The starting design is a 63-residue minibinder against a GntR-family transcriptional regulator from Bacillaceae, and it meets the target with two helices joined by a loop. Every structure and outcome described here is a model's prediction, untested by experiment.

Target sequence: MHIQLNPTSPKPIYEQIIEQVRHRILQRIVLPGDQVPSVRELSSQLMINPNTVSKAYKELEREGIFVTYRGKGTFISEDVEHLVREKELEKIKRQVHHIVISAHQIGITSDKLKSWVDEGYMKQEGESQ

Starting design: SPIVTQEELDDFYDRLSAASNAFFEAVKRAGLPLDEPSVEAVFDAYDALWDLYFELRDELEAQ

Predicted structure:
């Protein structure tokens, strides 16, 4: 699994690891049942604090994305696509709430926001055809 | 009521992160291998504290 860290990002390094793992699963670059590097291997490859990698791995295990088998290593869960999709939906919903709060503060109406959403979807469907 | 507040949990996160990173930088500066037993023992101790952090965070989120 190839991870590229951005040290100038305001996003904590462990969150960058989590986000990149989720994205690689959604892109099908990393598949259910694939083995991932150990915490020691990844922390050595990235030259970062092993606790930072461990924190990311613990979060991914708590989300059910990673499964660790004692003596065998850490693997991508077989039910991973559903779990990653749910997390991305929650993220999108939070982003929409933030947009609504900001828009409301400057007087943008719900109908105006809906028109921008409609325009966005029409662009996506036009590009697919 | 929760055992810790959100503010106490955030402080725990910040202090734990700072201490762990300071230790990591000291190990790097000293040229010690990460698999040196005394170094691993300290990283293992920090891992246990991160486990506690996640348990407390989950407890607050369940409120």
């Amino acid at each position: 699994m190839h991870i590229q860290l951005n040290p100038t990002s305001p996003k904590p390094i462990y969150e960058q690891i989590i986000e990149q793992v989720r994205h690689r699963i959604l892109q099908r670059i990393v598949l259910p049942g694939d083995q991932v590097p150990s915490v020691r291997e990844l922390s050595s490859q990235l030259m970062i604090n092993p606790n930072t990698v461990s924190k990311a791995y613990k979060e991914l295990e708590r989300e059910g994305i990673f499964v660790t088998y004692r003596g065998k290593g850490t693997f991508i869960s077989e039910d991973v696509e559903h779990l990653v999709r749910e997390k991305e939906l929650e993220k999108i919903k939070r982003q929409v709430h933030h947009i609504v709060i900001s828009a409301h503060q400057i007087g943008i109406t719900s109908d105006k926001l809906k028109s921008w959403v409609d325009e966005g979807y029409m662009k996506q469907e036009g590009e697919s055809q | 009521s929760p055992i810790v507040t959100q503010e106490e949990l955030d402080d725990f996160y910040d202090r734990l992160s700072a201490a762990s990173n300071a230790f990591f930088e000291a190990v790097k500066r000293a040229g010690l291998p990460l698999d040196e037993p005394s170094v691993e023992a300290v990283f293992d101790a920090y891992d246990a504290l991160w486990d506690l952090y996640f348990e407390l965070r989950d407890e607050l989120e369940a409120q």

The binder's first helix reaches the target's loop around Asn49. Binder Ser20 hydrogen-bonds to target Asn49 and Asn51, binder Asn21 also bonds to Asn49, and binder Phe24 covers target Ile48, Asn49 and Pro50. Earlier in this helix, Tyr13 rests against target Tyr14 and hydrogen-bonds to target Lys55.

The binder's second helix follows the target helix running from Pro50 to Arg62. Its aromatic residues Phe43, Trp50 and Phe54 lie along that surface, while Asp47 hydrogen-bonds to target Asn51 and Ser54. Salt bridges link binder Glu40 to target Arg40, Asp51 to Lys58, Arg57 to Glu59, and Asp58 to Arg62.

## Mutant 1: Y46L and R57Y

It would seem from the modelling that Y46L with R57Y leaves affinity for the target far lower. Both changes are in the binder's second helix, where Tyr46 only grazes target Asn51 and Arg57 pairs with target Glu59, close to the like charge of Arg62. The mutant cannot be placed reliably on the target, so its contacts are unknown. Tyrosine cannot form the salt bridge, and leucine fills less space than the old ring, but the two effects cannot be separated. Neither change is kept.

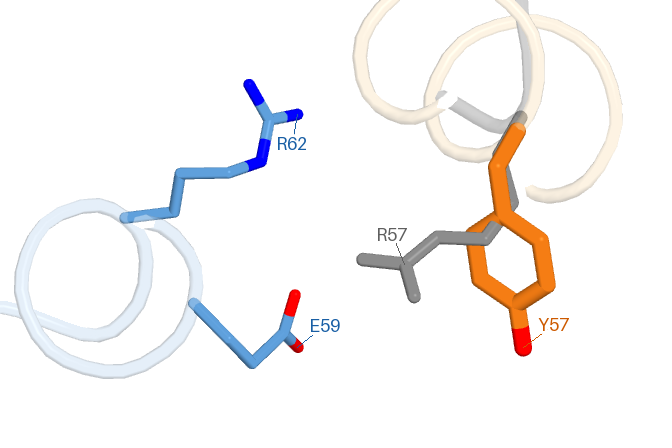
R57Y near target Glu59 and Arg62, with the mutant laid onto the earlier design's pose, the old side chain in gray, the new one in orange and target residues in blue. Dashes in these pictures mark polar contacts in a single prediction; the text follows the consensus of the predictions, so the two can differ.

## Mutant 2: Y13F and D47E

Carrying Y13F and D47E, the binder is predicted to bind less well than the best design so far. Phenylalanine keeps the ring that meets target Tyr14 but lacks the hydroxyl for bonding to Lys55. Glutamate keeps the charge of binder Asp47 but extends it by one carbon, which may misalign it with target Asn51 and Ser54. The binding position becomes uncertain, and either change could be responsible. Both are dropped.

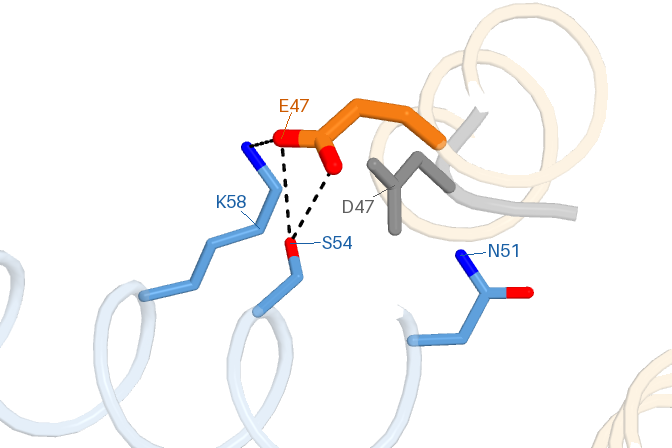
D47E with target Asn51, Ser54 and Lys58.

## Mutant 3: F43W

In simulations of the complex, the F43W mutant binds far less favorably than the best design so far. Phe43, in the binder's second helix, sits against target Pro50 and Asn51, and its backbone hydrogen-bonds to Asn51. No dependable arrangement emerges with tryptophan. Proline is a good partner for an aromatic face, so the likely problem is shape, with the larger double ring fitting poorly where the helices approach closely. Phe43 stays.

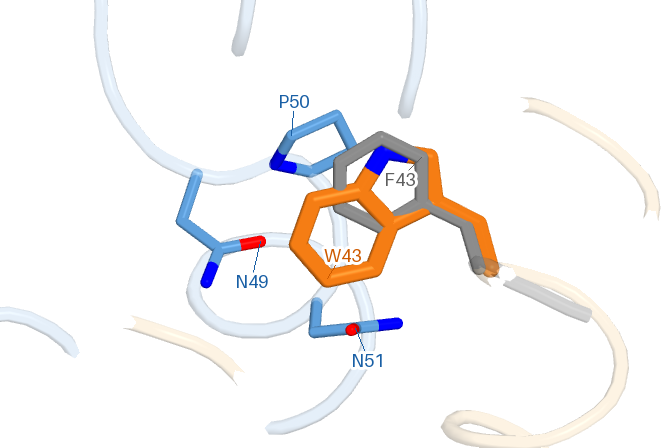
F43W laid onto the earlier design's pose, beside target Asn49, Pro50 and Asn51.

## Mutant 4: D47N and R57M

Relative to the best design so far, D47N with R57M is predicted to make a much poorer binder. Each change removes a charge from the second helix. Asparagine could still hydrogen-bond to target Asn51 and Ser54, but offers no negative charge to nearby Lys58. Methionine keeps a long side chain at binder position 57 but cannot form a salt bridge with target Glu59. The model finds no convincing complex. Lost charge pairing is a plausible cause, though neither change is isolated, and both are discarded.

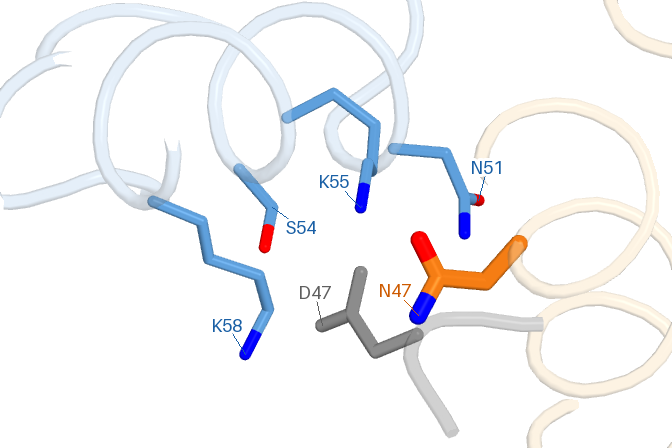
D47N with target Asn51, Ser54, Lys55 and Lys58.

## Mutant 5: F43A

Following F43A, the model expects the target to be bound far worse than by the best design so far. Alanine removes the ring that covers target Pro50 and Asn51, and the mutant has no well-defined placement. Since both a larger and a smaller side chain fare badly, binder position 43 appears to need something close to the size and shape of phenylalanine, which is retained.

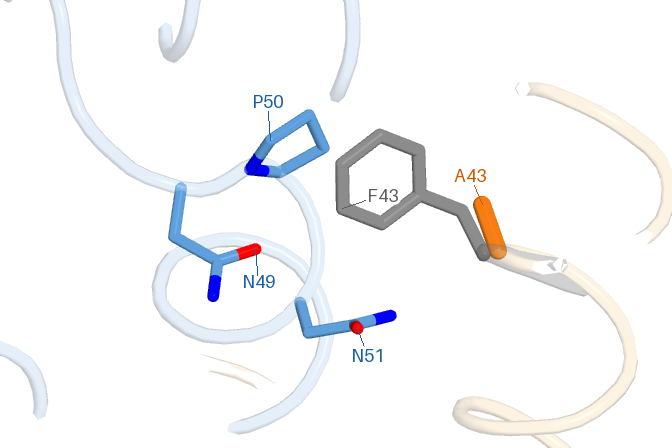
F43A laid onto the earlier design's pose, beside target Asn49, Pro50 and Asn51.

## Mutant 6: S20D

S20D is expected to weaken binding greatly. Ser20, in the binder's first helix, hydrogen-bonds to target Asn49 and Asn51, with its backbone also engaging Asn49. With aspartate, the model loses confidence in how the proteins meet. A serine hydroxyl is compact and can both donate and accept hydrogen bonds, whereas a carboxylate is larger, only accepts, and is costly to bury. Any of these differences could matter between two neutral amides. The change is rejected.

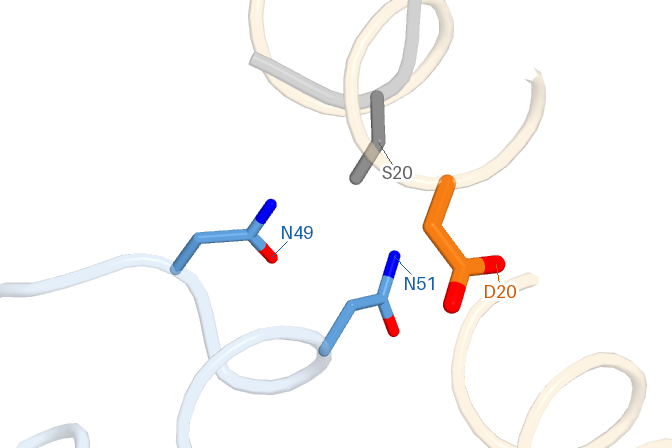
S20D with target Asn49 and Asn51.

## Mutant 7: S20A and E40D

It would seem that S20A with E40D leaves predicted affinity much lower. Alanine fits the space of binder Ser20 but has no hydroxyl for target Asn49 and Asn51. Aspartate shortens binder Glu40, in the second helix, and may not reach its partner, target Arg40. No trustworthy complex is available to show what survives. The result fits a need for the serine hydroxyl, but the shorter acid could contribute too. Neither change goes forward.

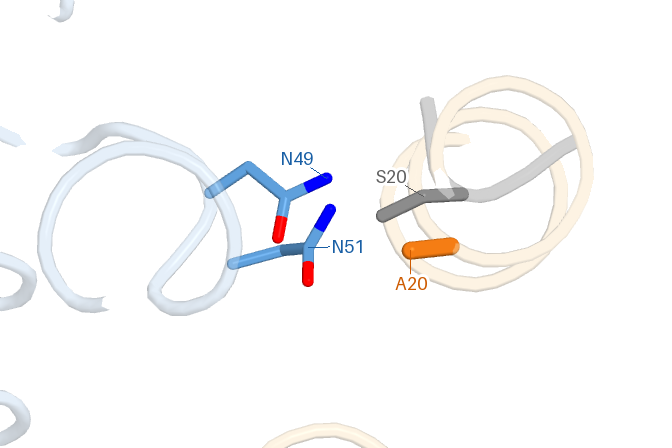
S20A with target Asn49 and Asn51.

## Mutant 8: Y46N

Carrying Y46N, the binder is severely impaired in computed binding compared with the best design so far, and its position on the target is unresolved. Binder Tyr46 only brushes target Asn51, so direct contact does not explain a loss this large. The ring may instead support the binder's own fold, a role that neither asparagine nor the leucine tried earlier would necessarily fill. Tyr46 remains.

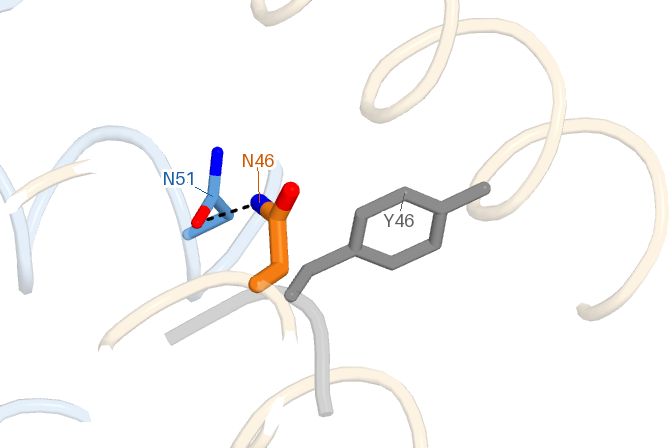
Y46N with target Asn51.

## Mutant 9: F24H

In simulations, the F24H mutant binds much less favorably than the best design so far. Phe24 extends from the binder's first helix over target Ile48, Asn49 and Pro50. Histidine is also a flat ring, but it is smaller and more polar, and the mutant settles into no reliable binding position. This largely nonpolar patch probably needs a hydrophobic cover, so the phenylalanine stays.

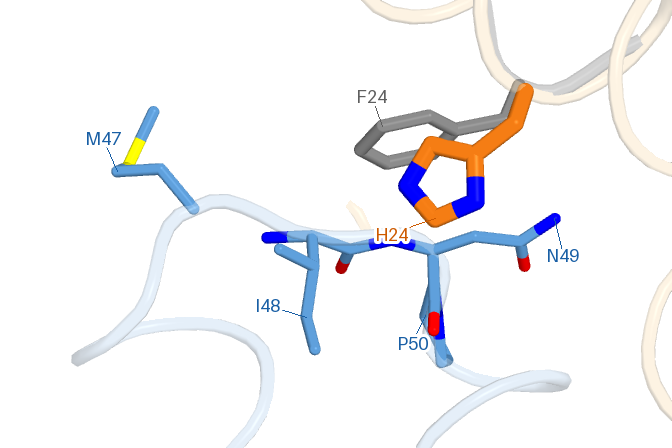
F24H laid onto the earlier design's pose, with target Met47, Ile48, Asn49 and Pro50.

## Mutant 10: D58Q

Relative to the best design so far, D58Q makes a poorer binder in the model. Asp58, near the end of the binder's second helix, forms a salt bridge with target Arg62. Glutamine can hydrogen-bond but is neutral, and the mutant's placement is doubtful. The charge pair seems useful even at this edge of the interface, perhaps partly because it offsets the repulsion between binder Arg57 and target Arg62. Asp58 is kept.

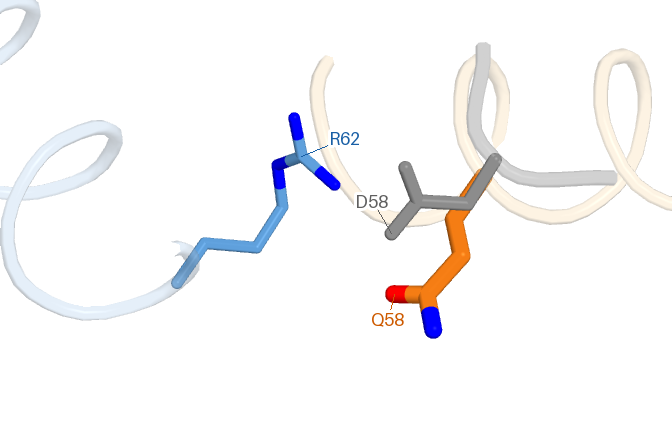
D58Q with target Arg62.

## Mutant 11: S17N and S38R

Following S17N and S38R, the target is predicted to be bound better than by the best design so far. Neither original serine holds a steady contact with the target. In the binder's first helix, the longer Asn17 now hydrogen-bonds to target Lys55, whose amino group suits an amide oxygen. Arg38, in the second helix, still makes no lasting contact, and binder Phe43 loses its packing against target Asn51.

The new hydrogen bond is a possible explanation, but arginine also favors a helix more than serine does, and neither change can be credited alone. Both are carried forward as the best design so far.

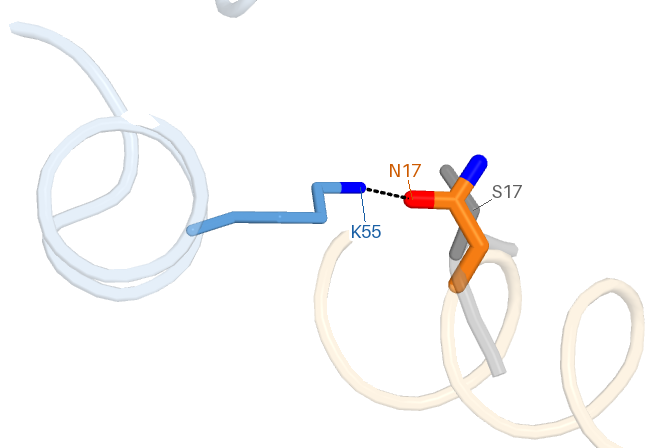
S17N with target Lys55.

## Mutant 12: R57S

R57S is expected to weaken binding sharply. Serine removes both the salt bridge from binder position 57 to target Glu59 and the repulsion from target Arg62, and the complex becomes poorly defined. This single change shows that Arg57 matters in the model, as the paired changes to tyrosine and methionine could only suggest. Its long, charged side chain apparently contributes more than the neighboring positive charge costs. Arg57 stays.

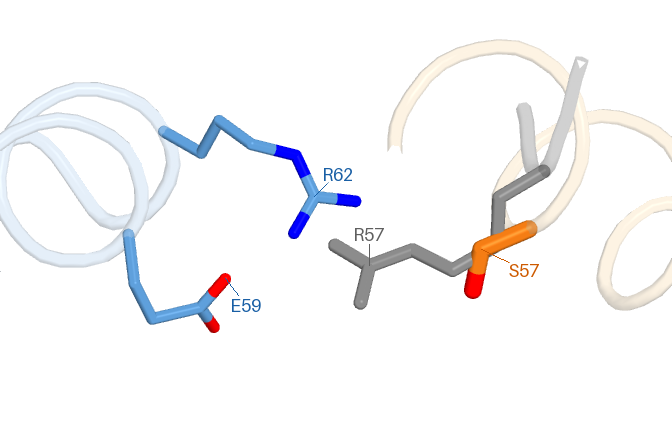
R57S with target Glu59 and Arg62.

## Mutant 13: F24E

It would seem from the calculations that F24E leaves affinity far lower. Glutamate replaces the binder's ring over target Ile48, Asn49 and Pro50 with a charge that none of them can balance, and no credible binding arrangement results. Together with the histidine mutant, this suggests that the patch tolerates polarity poorly. The change is set aside.

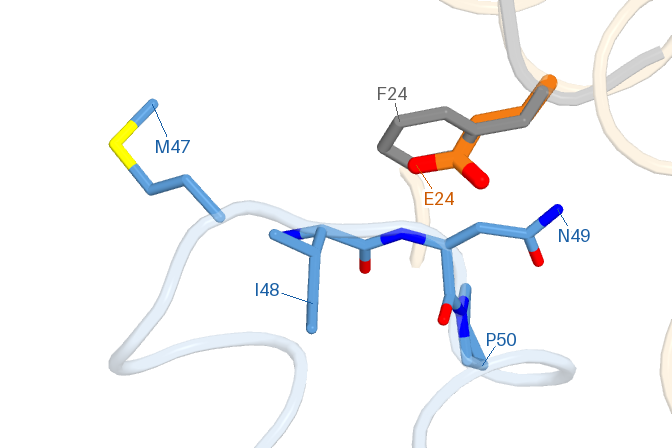
F24E laid onto the earlier design's pose, with target Met47, Ile48, Asn49 and Pro50.

## Mutant 14: Y53W

Carrying Y53W, the binder is improved in predicted binding over the best design so far. Position 53 lies in the binder's second helix, and neither tyrosine nor tryptophan there touches the target consistently. Elsewhere, binder Asp47 gains packing against target Lys58, a contact also seen in the starting design. The larger ring may adjust the binder's internal packing, but the contacts do not establish a cause. Trp53 joins Asn17 and Arg38 in the best design so far.

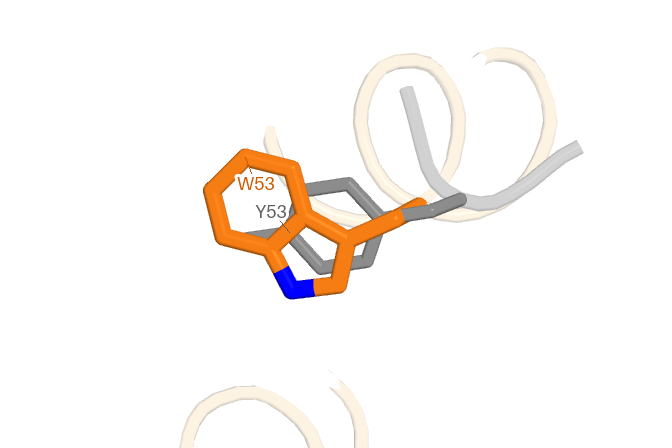
Y53W, with no target residue close enough to be drawn.

## Mutant 15: Y13L

In simulations of the complex, the Y13L mutant binds far less favorably than the best design so far. Binder Tyr13 lies against target Tyr14 and hydrogen-bonds to Lys55, whereas leucine only skims Lys55. Binder Asn17, one helical turn away, loses its hydrogen bond to that lysine as well. Tyrosine's length and polar tip may help hold this end of the interface together, though the earlier paired change to phenylalanine leaves the hydroxyl's own role open. Tyr13 is retained.

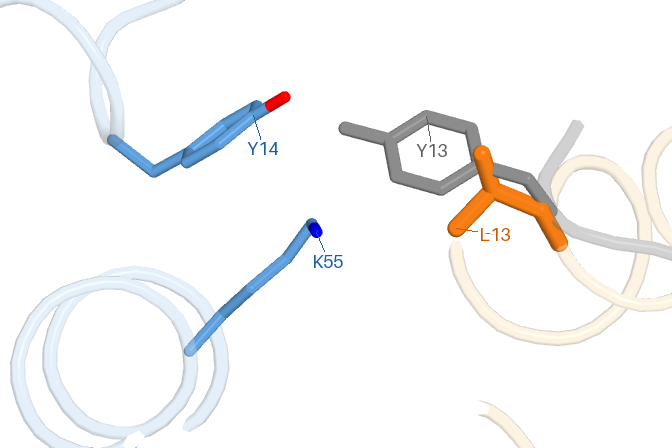
Y13L with target Tyr14 and Lys55.

## Mutant 16: D35S

Relative to the best design so far, D35S is predicted to make a roughly equivalent binder. Asp35, in the loop between the binder's helices, forms a salt bridge with target Arg40 at this stage, while serine makes no steady contact. A charge pair on a loop may be mobile and exposed to water, which would explain its small value. The change is not adopted.

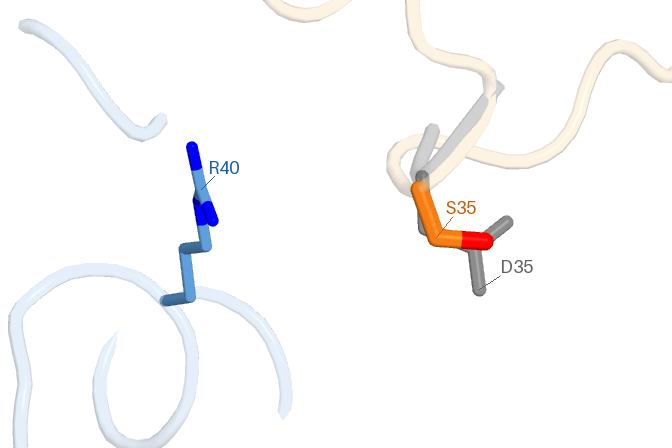
D35S with target Arg40.

## Mutant 17: W50L

Following W50L, the model expects the target to be bound better than by the best design so far. Trp50, midway along the binder's second helix, leans only on target Lys55. The smaller leucine nestles among Ser54, Lys55 and Lys58, where the lysines' hydrocarbon stems offer a nonpolar surface.

Neighboring contacts shift too. Binder Asp47 trades its hydrogen bond to target Asn51 for a salt bridge with Lys58, and binder Ser20 gains packing against Asn51. Binder Tyr13 and Asn17 both lose their hydrogen bonds to target Lys55, although Tyr13 now lies against it. The branched side chain probably lets the surfaces fit more snugly, outweighing the lost bonds. Leu50 is carried forward.

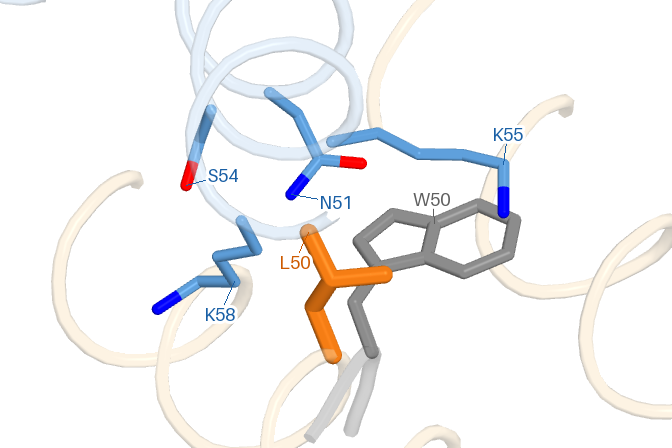
W50L with target Asn51, Ser54, Lys55 and Lys58.

## Mutant 18: S20F

S20F is expected to weaken binding drastically. Binder Ser20 now both hydrogen-bonds to target Asn49 and Asn51 and sits tightly against Asn51. Phenylalanine puts a bulky ring there with no hydroxyl, and the model cannot position the mutant with any certainty. Taken with the aspartate and alanine mutants, this suggests a narrow site suited to a small, neutral hydrogen-bonding group. Ser20 stays.

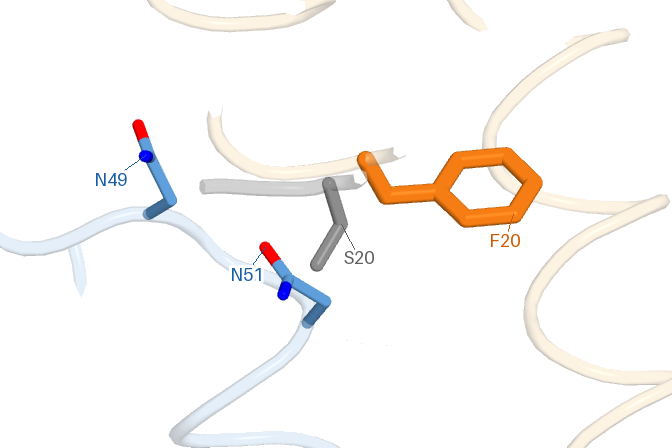
S20F with target Asn49 and Asn51.

## The resulting design

The best design overall is mutant 17, which carries S17N, S38R, Y53W and W50L. It is predicted to bind far better than the starting design, with a confidently modelled interface. Of its changed residues, only Leu50 holds steady contacts with the target.

Final design: SPIVTQEELDDFYDRLNAASNAFFEAVKRAGLPLDEPRVEAVFDAYDALLDLWFELRDELEAQ

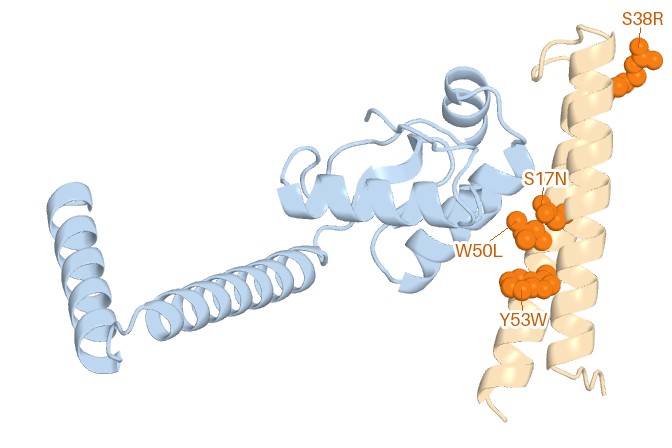
The whole final complex, with the target in pale blue, the binder in pale orange and the side chains that differ from the start as orange spheres.

## What this target wants from a binder

Around the target's Met47 to Asn51 segment, the predictions favor hydrophobic rings beside compact polar groups. Binder Phe24 covers Met47 through Pro50, and Phe43 also meets Pro50, while Ser20 and Asn21 hydrogen-bond to Asn49 and Ser20 reaches Asn51. Polar replacements at binder position 24, much larger or smaller ones at 43, and charge or bulk at 20 are all disfavored.

Along the following target helix, they favor nonpolar packing flanked by complementary charges. Leucine suits binder position 50 better than tryptophan, and tyrosine suits position 13, against target Lys55, better than leucine. Binder Asp47 and Asp51 pair with target Lys58, Arg57 with Glu59, and Asp58 with Arg62, with Phe54 lying among those target residues. Removing the charge at 57 or 58 is predicted to hurt, whereas the loop salt bridge from binder position 35 appears dispensable. The evidence for Asp47 comes only from paired changes, and Asn21, Asp51 and Phe54 are untested.

Behind the contact surface, the predictions favor tyrosine at binder position 46 and tryptophan at 53, so a residue with little direct contact should not be assumed free to change.